Substitutions in a nanobody designed against a bacterial four helix bundle protein

The starting design is a 119-residue nanobody (VHH) that lies across the helices of its target, a bacterial four helix bundle protein, using all three CDR loops and part of its framework. Every structure and binding effect described here is computed rather than measured.

Target sequence: MLKDLHERVPKFSKQYKYLLGEKMLGCCAECIVLINQISTERENEKRIVYVSEISINISKLLTYVRVANELHQLGKENAYFFLSEKILDILNQTENWKKFLQKR

Starting nanobody sequence: QVQLVESGGGLVQAGGSLRLSCGASGTITSLDDFGWYRQASGKQRELVASILSSGSTYYADSVKGRFTISRDNAKNTVYLQMNSLKPEDTAVYYCKAIVFGPTRVREYWGQGTQVTVSS

Co-folded model of the target and the binder:
Amino acid sequence: MLKDLHERVPKFSKQYKYLLGEKMLGCCAECIVLINQISTERENEKRIVYVSEISINISKLLTYVRVANELHQLGKENAYFFLSEKILDILNQTENWKKFLQKR
Amino acid sequence: QVQLVESGGGLVQAGGSLRLSCGASGTITSLDDFGWYRQASGKQRELVASILSSGSTYYADSVKGRFTISRDNAKNTVYLQMNSLKPEDTAVYYCKAIVFGPTRVREYWGQGTQVTVSS
Repeated sequence: MLKDLHERVPKFSKQYKYLLGEKMLGCCAECIVLINQISTERENEKRIVYVSEISINISKLLTYVRVANELHQLGKENAYFFLSEKILDILNQTENWKKFLQKR
Repeated sequence: QVQLVESGGGLVQAGGSLRLSCGASGTITSLDDFGWYRQASGKQRELVASILSSGSTYYADSVKGRFTISRDNAKNTVYLQMNSLKPEDTAVYYCKAIVFGPTRVREYWGQGTQVTVSS
């Protein structure tokens, strides 16, 4: 996922690179921060909160990718669906993780 | 709760045509983006065609020129017209929808419909 975004970000126009590209990479970074927070958290209820925040960030990421596509900033016509497949796969894994935590 | 229902699969001779339909049941929530995937026996599921709410389309190289995706936004229904079918098009075809909801993005899949193209 992050590698694929790196391949697309250089193709943005300079002005859109700072607006959308930085926001998309920021969503990725926030997910890493949340994963690190989960690794030290012992309470299952708090782990569920952090996993839910990861899901929100992944949803925001796909939203930014969709906006970039609508502004024709992704380069190739299949770039959105290629990225969406990877992003949605991660979102599904995150939701399964949340369901597992909810069951204990 | 959104459930996608595919229809239109079946057995067809090479060179023939089929039209797949996919519609939402249960709710009338707007569905934003649609994709058709297929999975042949022993292979990975692959994206065949997609259509965004904007009307923008994508086709895999293996089906470009033979398949046409379309949507009816009023019915939350997507169609896949498959022409000039080949035995290698034999697969289970799955419909997917992406919904950008107020709280998060959601993904819905259909159960799949078998398409078999005899030589």

Numbering is sequential along each chain and follows no antibody scheme. In CDR1, binder D33 forms a salt bridge with target R66 and a hydrogen bond to target Y80. In CDR2, binder S50, L52 and Y58 cover target N78, Y80 and F81, while binder S53 and S54 hydrogen-bond to target R66 and E70. CDR3 sets binder I98, F100, R104, V105 and E107 against a surface that includes target S59, L62, T63, R66, L88, N92 and E95. From the framework, binder Y37, L47 and K64 meet target E85, F81 and E77, respectively.

All substitutions are in the binder. Each mutant is built on and compared with the template, the best design up to that point.

Variant D33→L + L52→M is predicted to be strongly affinity-lowering. In the template, D33 bonds with target R66 and Y80, and L52 rests on target Y80 and F81. The mutant cannot be placed reliably on the target, so its contacts are unknown. Leucine can make neither of the aspartate's polar bonds, and methionine is more flexible than leucine, but the two effects cannot be separated.

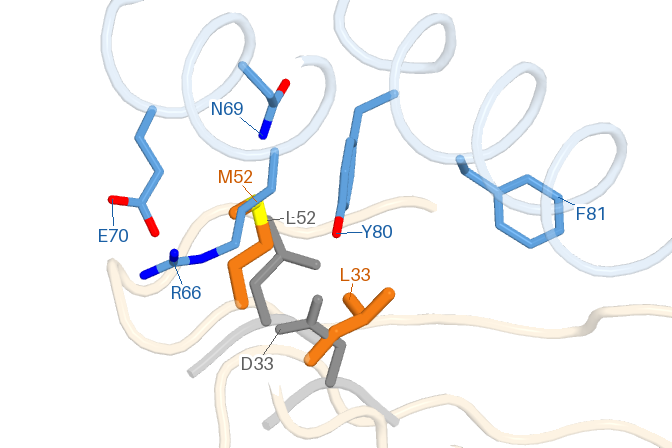
D33→L + L52→M near target R66, Y80 and F81, with old side chains in gray, new ones in orange and target residues in blue. In every panel, a dashed line is a polar contact in that particular model; a bond that most other predictions lack is treated as absent in the text.

Introduced into this binder, I51→D is a predicted setback for binding. I51, in CDR2, has no consistent contact with the target, and the mutant's binding mode is uncertain, so contacts do not explain the loss. This position usually faces the nanobody core, where a charge could unsettle the loop.

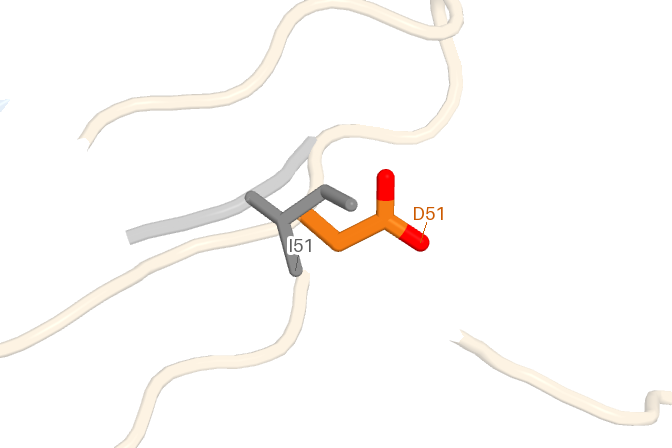
I51→D, with no target residue close enough to be drawn.

In the L52→R variant, the binder's modelled hold on the target is much weaker. No dependable arrangement of the complex emerges. Leucine offers a compact nonpolar surface to the rings of target Y80 and F81, and a long, charged arginine probably fits there poorly, with target R66 also nearby.

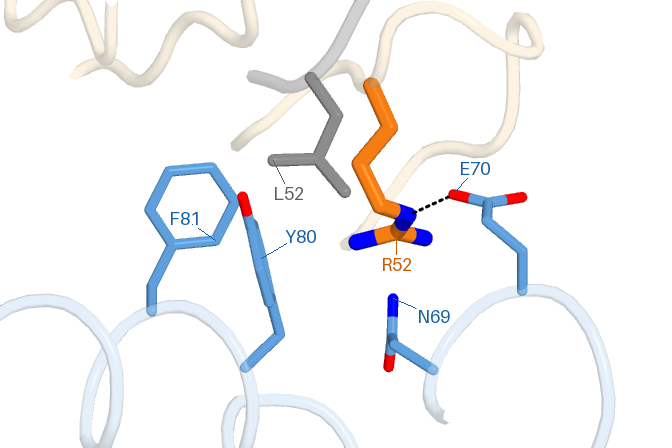
L52→R near target N69, E70, Y80 and F81.

For D32→W + F100→W, essentially no effect on affinity is expected. D32 only grazes target R66, and W32 finds no lasting partner. W100 keeps the phenylalanine's contacts with target L62, T63 and R66 and adds a hydrogen bond to target Y80. Elsewhere, binder I98 shifts from target L88 to Y80, and binder V105 reaches target L88 but loses its backbone bond to target S59. Gains and losses may cancel, and the template is retained.

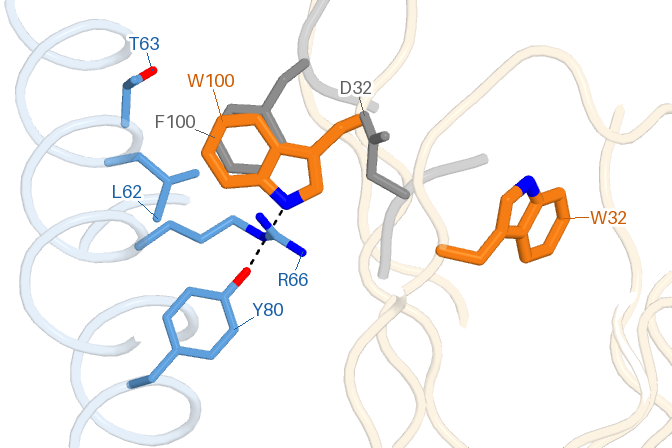
D32→W + F100→W with target L62, T63, R66 and Y80.

Variant R104→D is computed to be affinity-lowering. R104, in CDR3, forms a salt bridge with target E95, although it also lies near the like charge of target K98. The mutant's position on the target is unresolved. A short aspartate offers little contact surface and may be repelled by target E95.

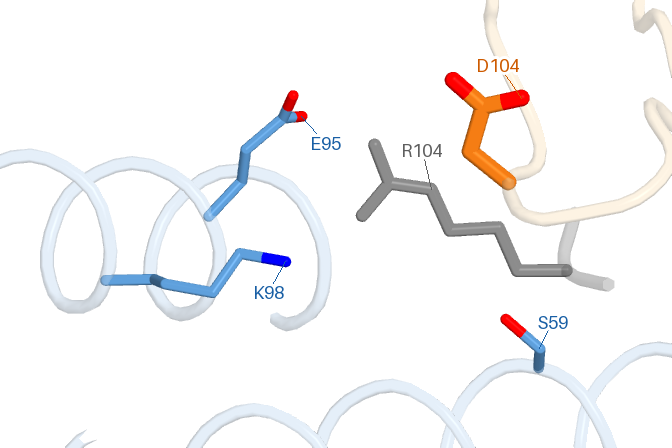
R104→D near target S59, E95 and K98.

The substitution V105→L is predicted to be a major setback for binding. V105 sits against target S59 and hydrogen-bonds to it through the backbone, whereas the leucine mutant yields no trustworthy model of the complex. Both residues are nonpolar, so shape is the likely issue: the longer leucine may push CDR3 away from the helix.

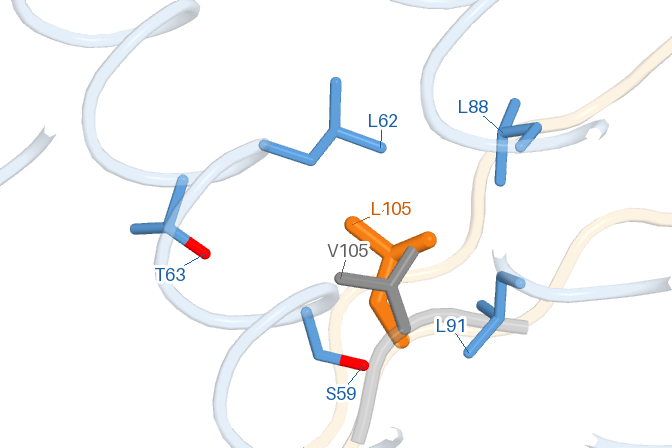
V105→L among target S59, L62, T63, L88 and L91.

With D33→Y + S50→P, the binder's predicted hold is far weaker. The original residues engage target R66 and Y80 (D33) and target F81 (S50), and the replacements cannot be located with confidence. Tyrosine removes the charge that pairs with target R66, and proline may distort the strand leading into CDR2. Either could be responsible.

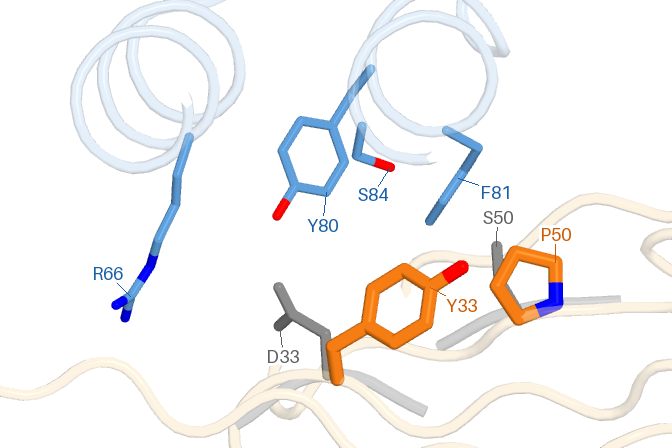
D33→Y + S50→P near target R66, Y80, F81 and S84.

The computed effect of D33→K + L52→F on affinity is severely detrimental. Again the complex is too uncertain to read. Lysine would put a positive charge where aspartate paired with target R66, and phenylalanine may crowd target Y80 and F81, which leucine touches. All of the D33 replacements fare badly, but each comes with a second substitution, so the aspartate's own importance remains unproven.

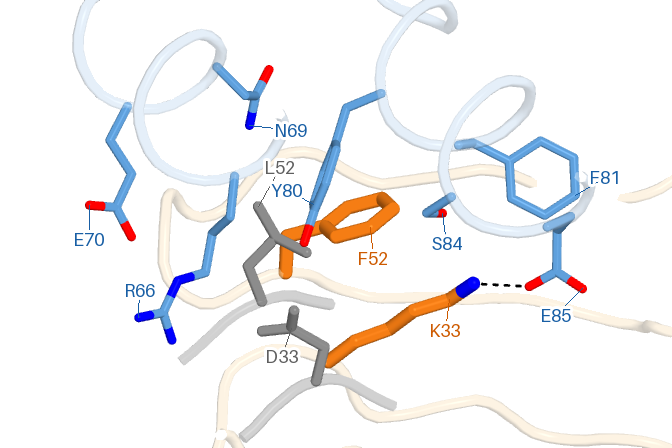
D33→K + L52→F near target R66, E70, Y80 and F81.

Variant S50→R + Y58→F is predicted to be affinity-enhancing. S50 merely touches target F81; R50 keeps that contact, hydrogen-bonds to target S84 and forms a salt bridge with target E85. Y58 lies against target N78, and F58 extends this contact to target F81 and F82. Binder K96 also pairs with target E85 and binder R104 meets target I56, while binder L47 leaves target F81. Both new residues plausibly suit this patch of aromatic rings beside an acid, and the gain belongs to the pair. This mutant becomes the template.

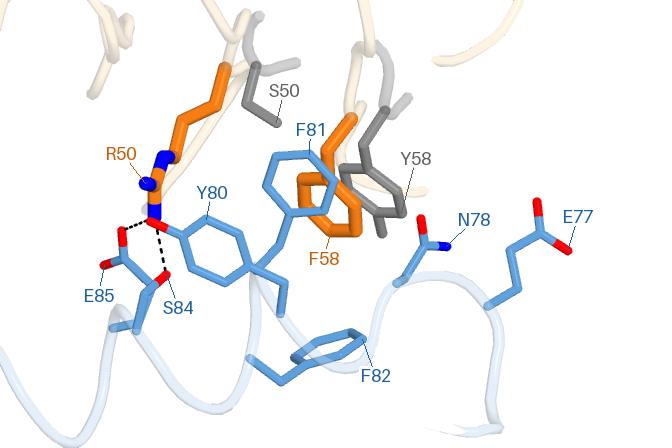
S50→R + Y58→F with target N78, F81, F82, S84 and E85.

Introduced into the new template, F58→H is a roughly neutral change for predicted binding. Histidine stays against target N78 and F81 and gains a hydrogen bond to the asparagine, but it no longer reaches target F82. The polar bond seems to offset the lost ring contact. F58 is kept.

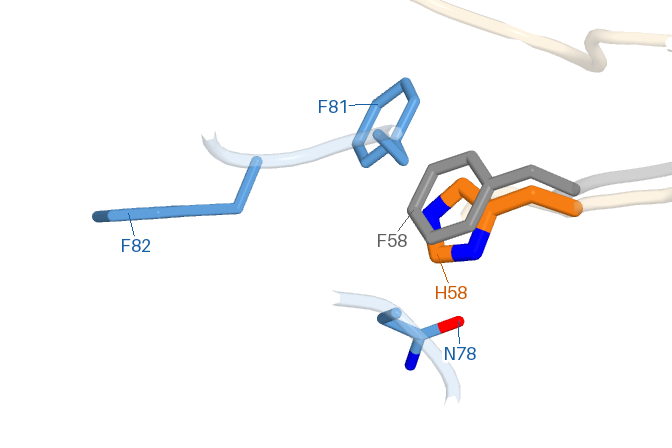
F58→H with target N78, F81 and F82.

In the R50→S + E107→S variant, the modelled hold on the target is much weaker. Serine at position 50 still touches target F81 but gives up the bonds to target S84 and E85, and binder F58 also loses target F81. S107 contacts target L88, as the glutamate does. Binder L47 and I98 settle against target F81, evidently without compensating. The contacts point toward the loss of arginine, though a contribution from position 107 cannot be excluded.

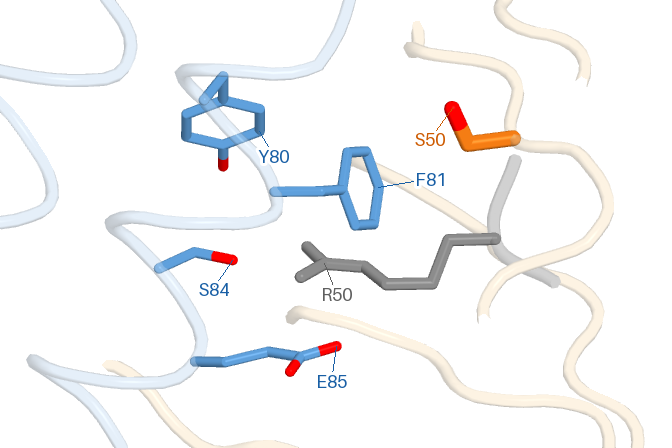
R50→S with target Y80, F81, S84 and E85.

The expected effect of E107→Q on affinity is beneficial. Glutamine keeps the glutamate's contact with target L88 and adds a hydrogen bond to that residue's backbone. Binder V105 now reaches target L91, while binder K96 loses its salt bridge to target E85 and binder F100 loses target T63. An amide can donate a hydrogen bond to a backbone carbonyl, which a carboxylate cannot, and this probably underlies the gain. The mutant becomes the template.

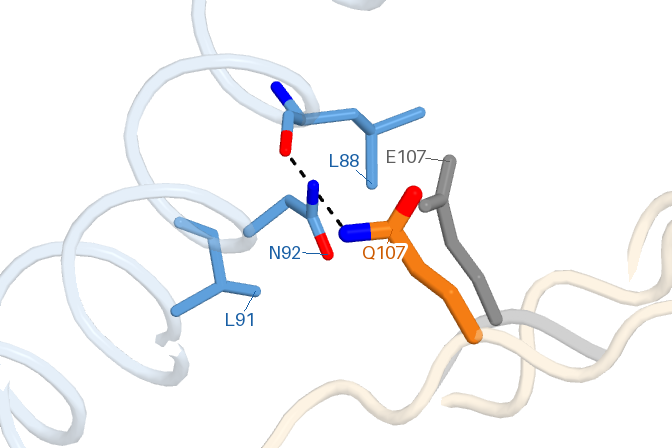
E107→Q with target L88, L91 and N92.

Variant R50→K is predicted to be about affinity-preserving. Lysine reproduces the arginine's contact with target F81, hydrogen bond to target S84 and salt bridge with target E85. Farther away, binder D32 pairs with target R66, while the backbone of binder L31 lets go of it. A long, positive side chain appears to be what counts at position 50. R50 stays.

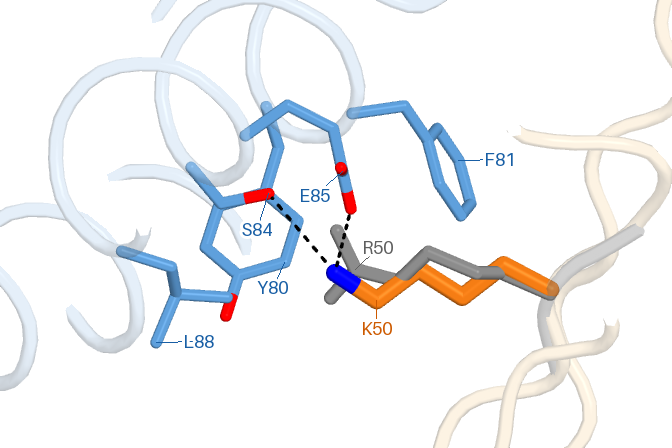
R50→K with target F81, S84 and E85.

Made together, S53→H + F100→E are a large computed setback for binding. S53 hydrogen-bonds to target R66, whereas H53 has no stable contact. F100 lies against target L62 and R66, and E100 trades this for a salt bridge with the arginine. The backbone bond from binder L31 to target R66 also disappears. An exposed ion pair may be poor payment for the ring's buried surface, although the histidine could share the blame.

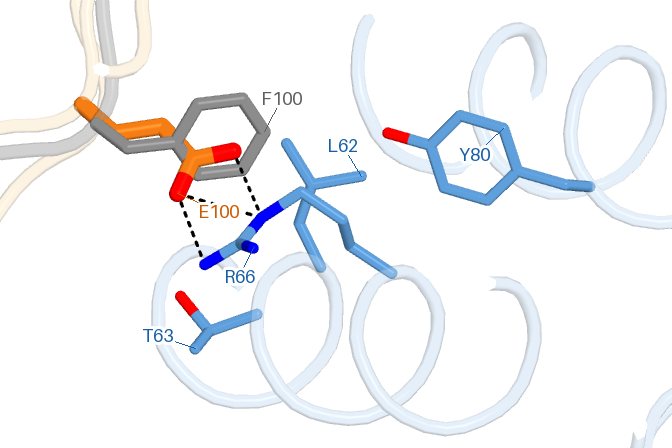
F100→E with target L62, T63, R66 and Y80.

In the K96→R + F100→D variant, the predicted hold is likewise far weaker. K96 only brushes target L88, and R96 forms a salt bridge with target E85. D100 pairs with target R66, as does binder D32, but the phenylalanine's contact with target L62 is gone, along with the hydrogen bonds from binder L31 and S53 to target R66. Both mutants with an acid at position 100 decline despite new salt bridges, which suggests that the ring matters more, though neither isolates it.

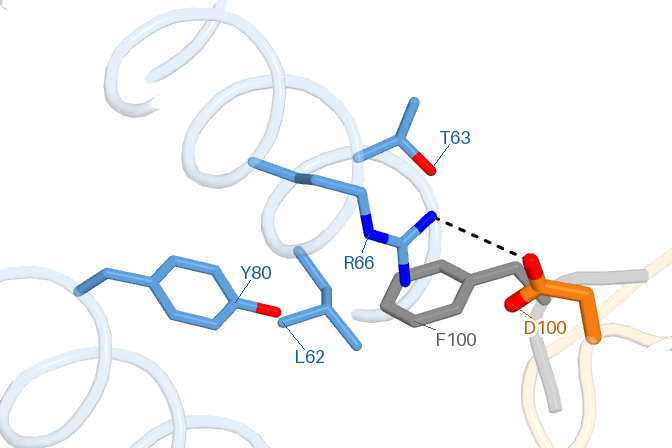
F100→D with target L62, T63, R66 and Y80.

For Q107→V, the modelled effect on affinity is detrimental. Valine hardly reaches target L88 and cannot make the glutamine's hydrogen bond to its backbone. The salt bridge between binder K96 and target E85 returns without rescuing the mutant. Position 107 seems to need both reach and a hydrogen-bond donor, even beside a leucine.

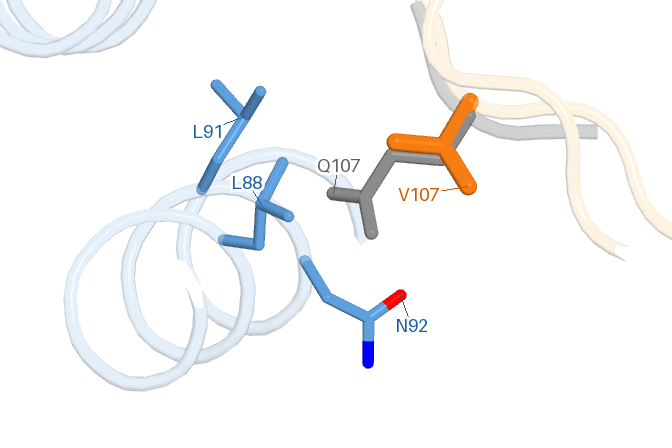
Q107→V with target L88, L91 and N92.

Variant T103→V is computed to leave affinity much as it is. T103, in CDR3, skims target I56 and S59, and the similarly shaped but nonpolar valine rests more fully on target I56. The added contact is perhaps too small to matter, and T103 is retained.

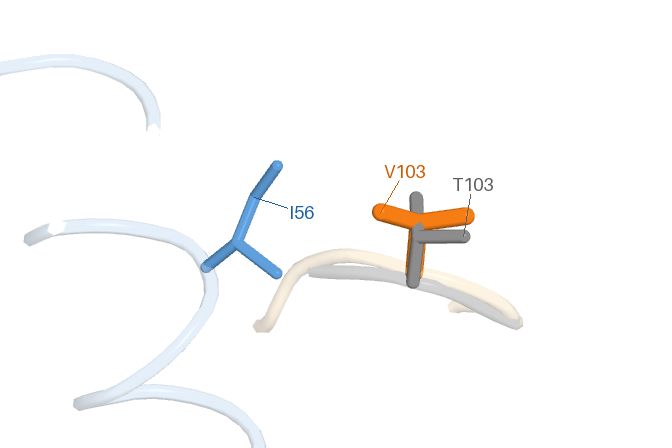
T103→V with target I56.

Introduced into the template, L31→F + R104→Y is a predicted improvement for binding. L31 bonds to target R66 through its backbone, whereas F31 makes no persistent contact. R104 touches target I56, hydrogen-bonds to target S52 and pairs with target E95; Y104 gives up those polar bonds and lies against target S55 and I56. Binder D32 gains a salt bridge with target R66, and binder F100 and T103 meet target T63 and I56, respectively. Unlike the earlier aspartate, tyrosine offers a broad uncharged surface, and it also removes the positive charge near target K98. That may explain the gain, but F31 could contribute indirectly. Both substitutions are carried forward.

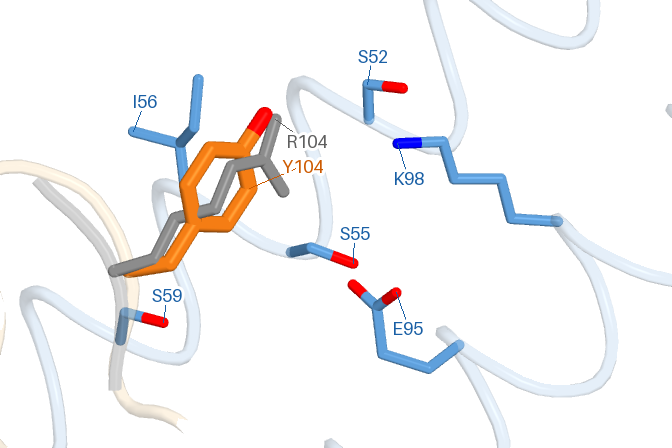
R104→Y with target S52, S55, I56, E95 and K98.

The best design overall carries L31→F + S50→R + Y58→F + R104→Y + E107→Q. It is predicted to bind far better than the starting design, and its interface is modelled with confidence.

Final nanobody sequence: QVQLVESGGGLVQAGGSLRLSCGASGTITSFDDFGWYRQASGKQRELVARILSSGSTFYADSVKGRFTISRDNAKNTVYLQMNSLKPEDTAVYYCKAIVFGPTYVRQYWGQGTQVTVSS

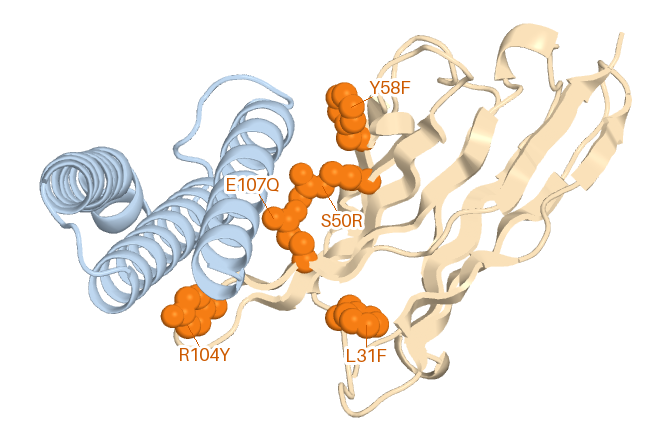
The whole final complex, with the target in pale blue, the binder in pale orange and side chains that differ from the start as orange spheres.

On the CDR2 side, the predictions favor a binder that covers target Y80, F81 and F82 and supplies a positive charge to target E85. This means arginine or lysine at binder position 50, leucine at 52 and a ring such as phenylalanine or histidine at 58, with I51 left in place. Around target L62 and R66, they favor an aromatic residue at binder position 100, with polar partners for the arginine coming from binder D32 and S53. Along the rest of CDR3, they favor valine at 105 against target S59, L62 and L91, glutamine at 107 for the backbone of target L88, and tyrosine at 104 over target S55 and I56, the last tested only together with F31.

The predictions argue against aspartate at binder position 51 or 104, arginine at 52, leucine at 105 and valine at 107. On the less direct evidence of paired substitutions, they also discourage replacing D33, putting proline or serine at 50, or exchanging the ring at 100 for an acid. Added salt bridges alone do not ensure better predicted binding, and the favored designs combine their polar bonds with close nonpolar contact along the helices.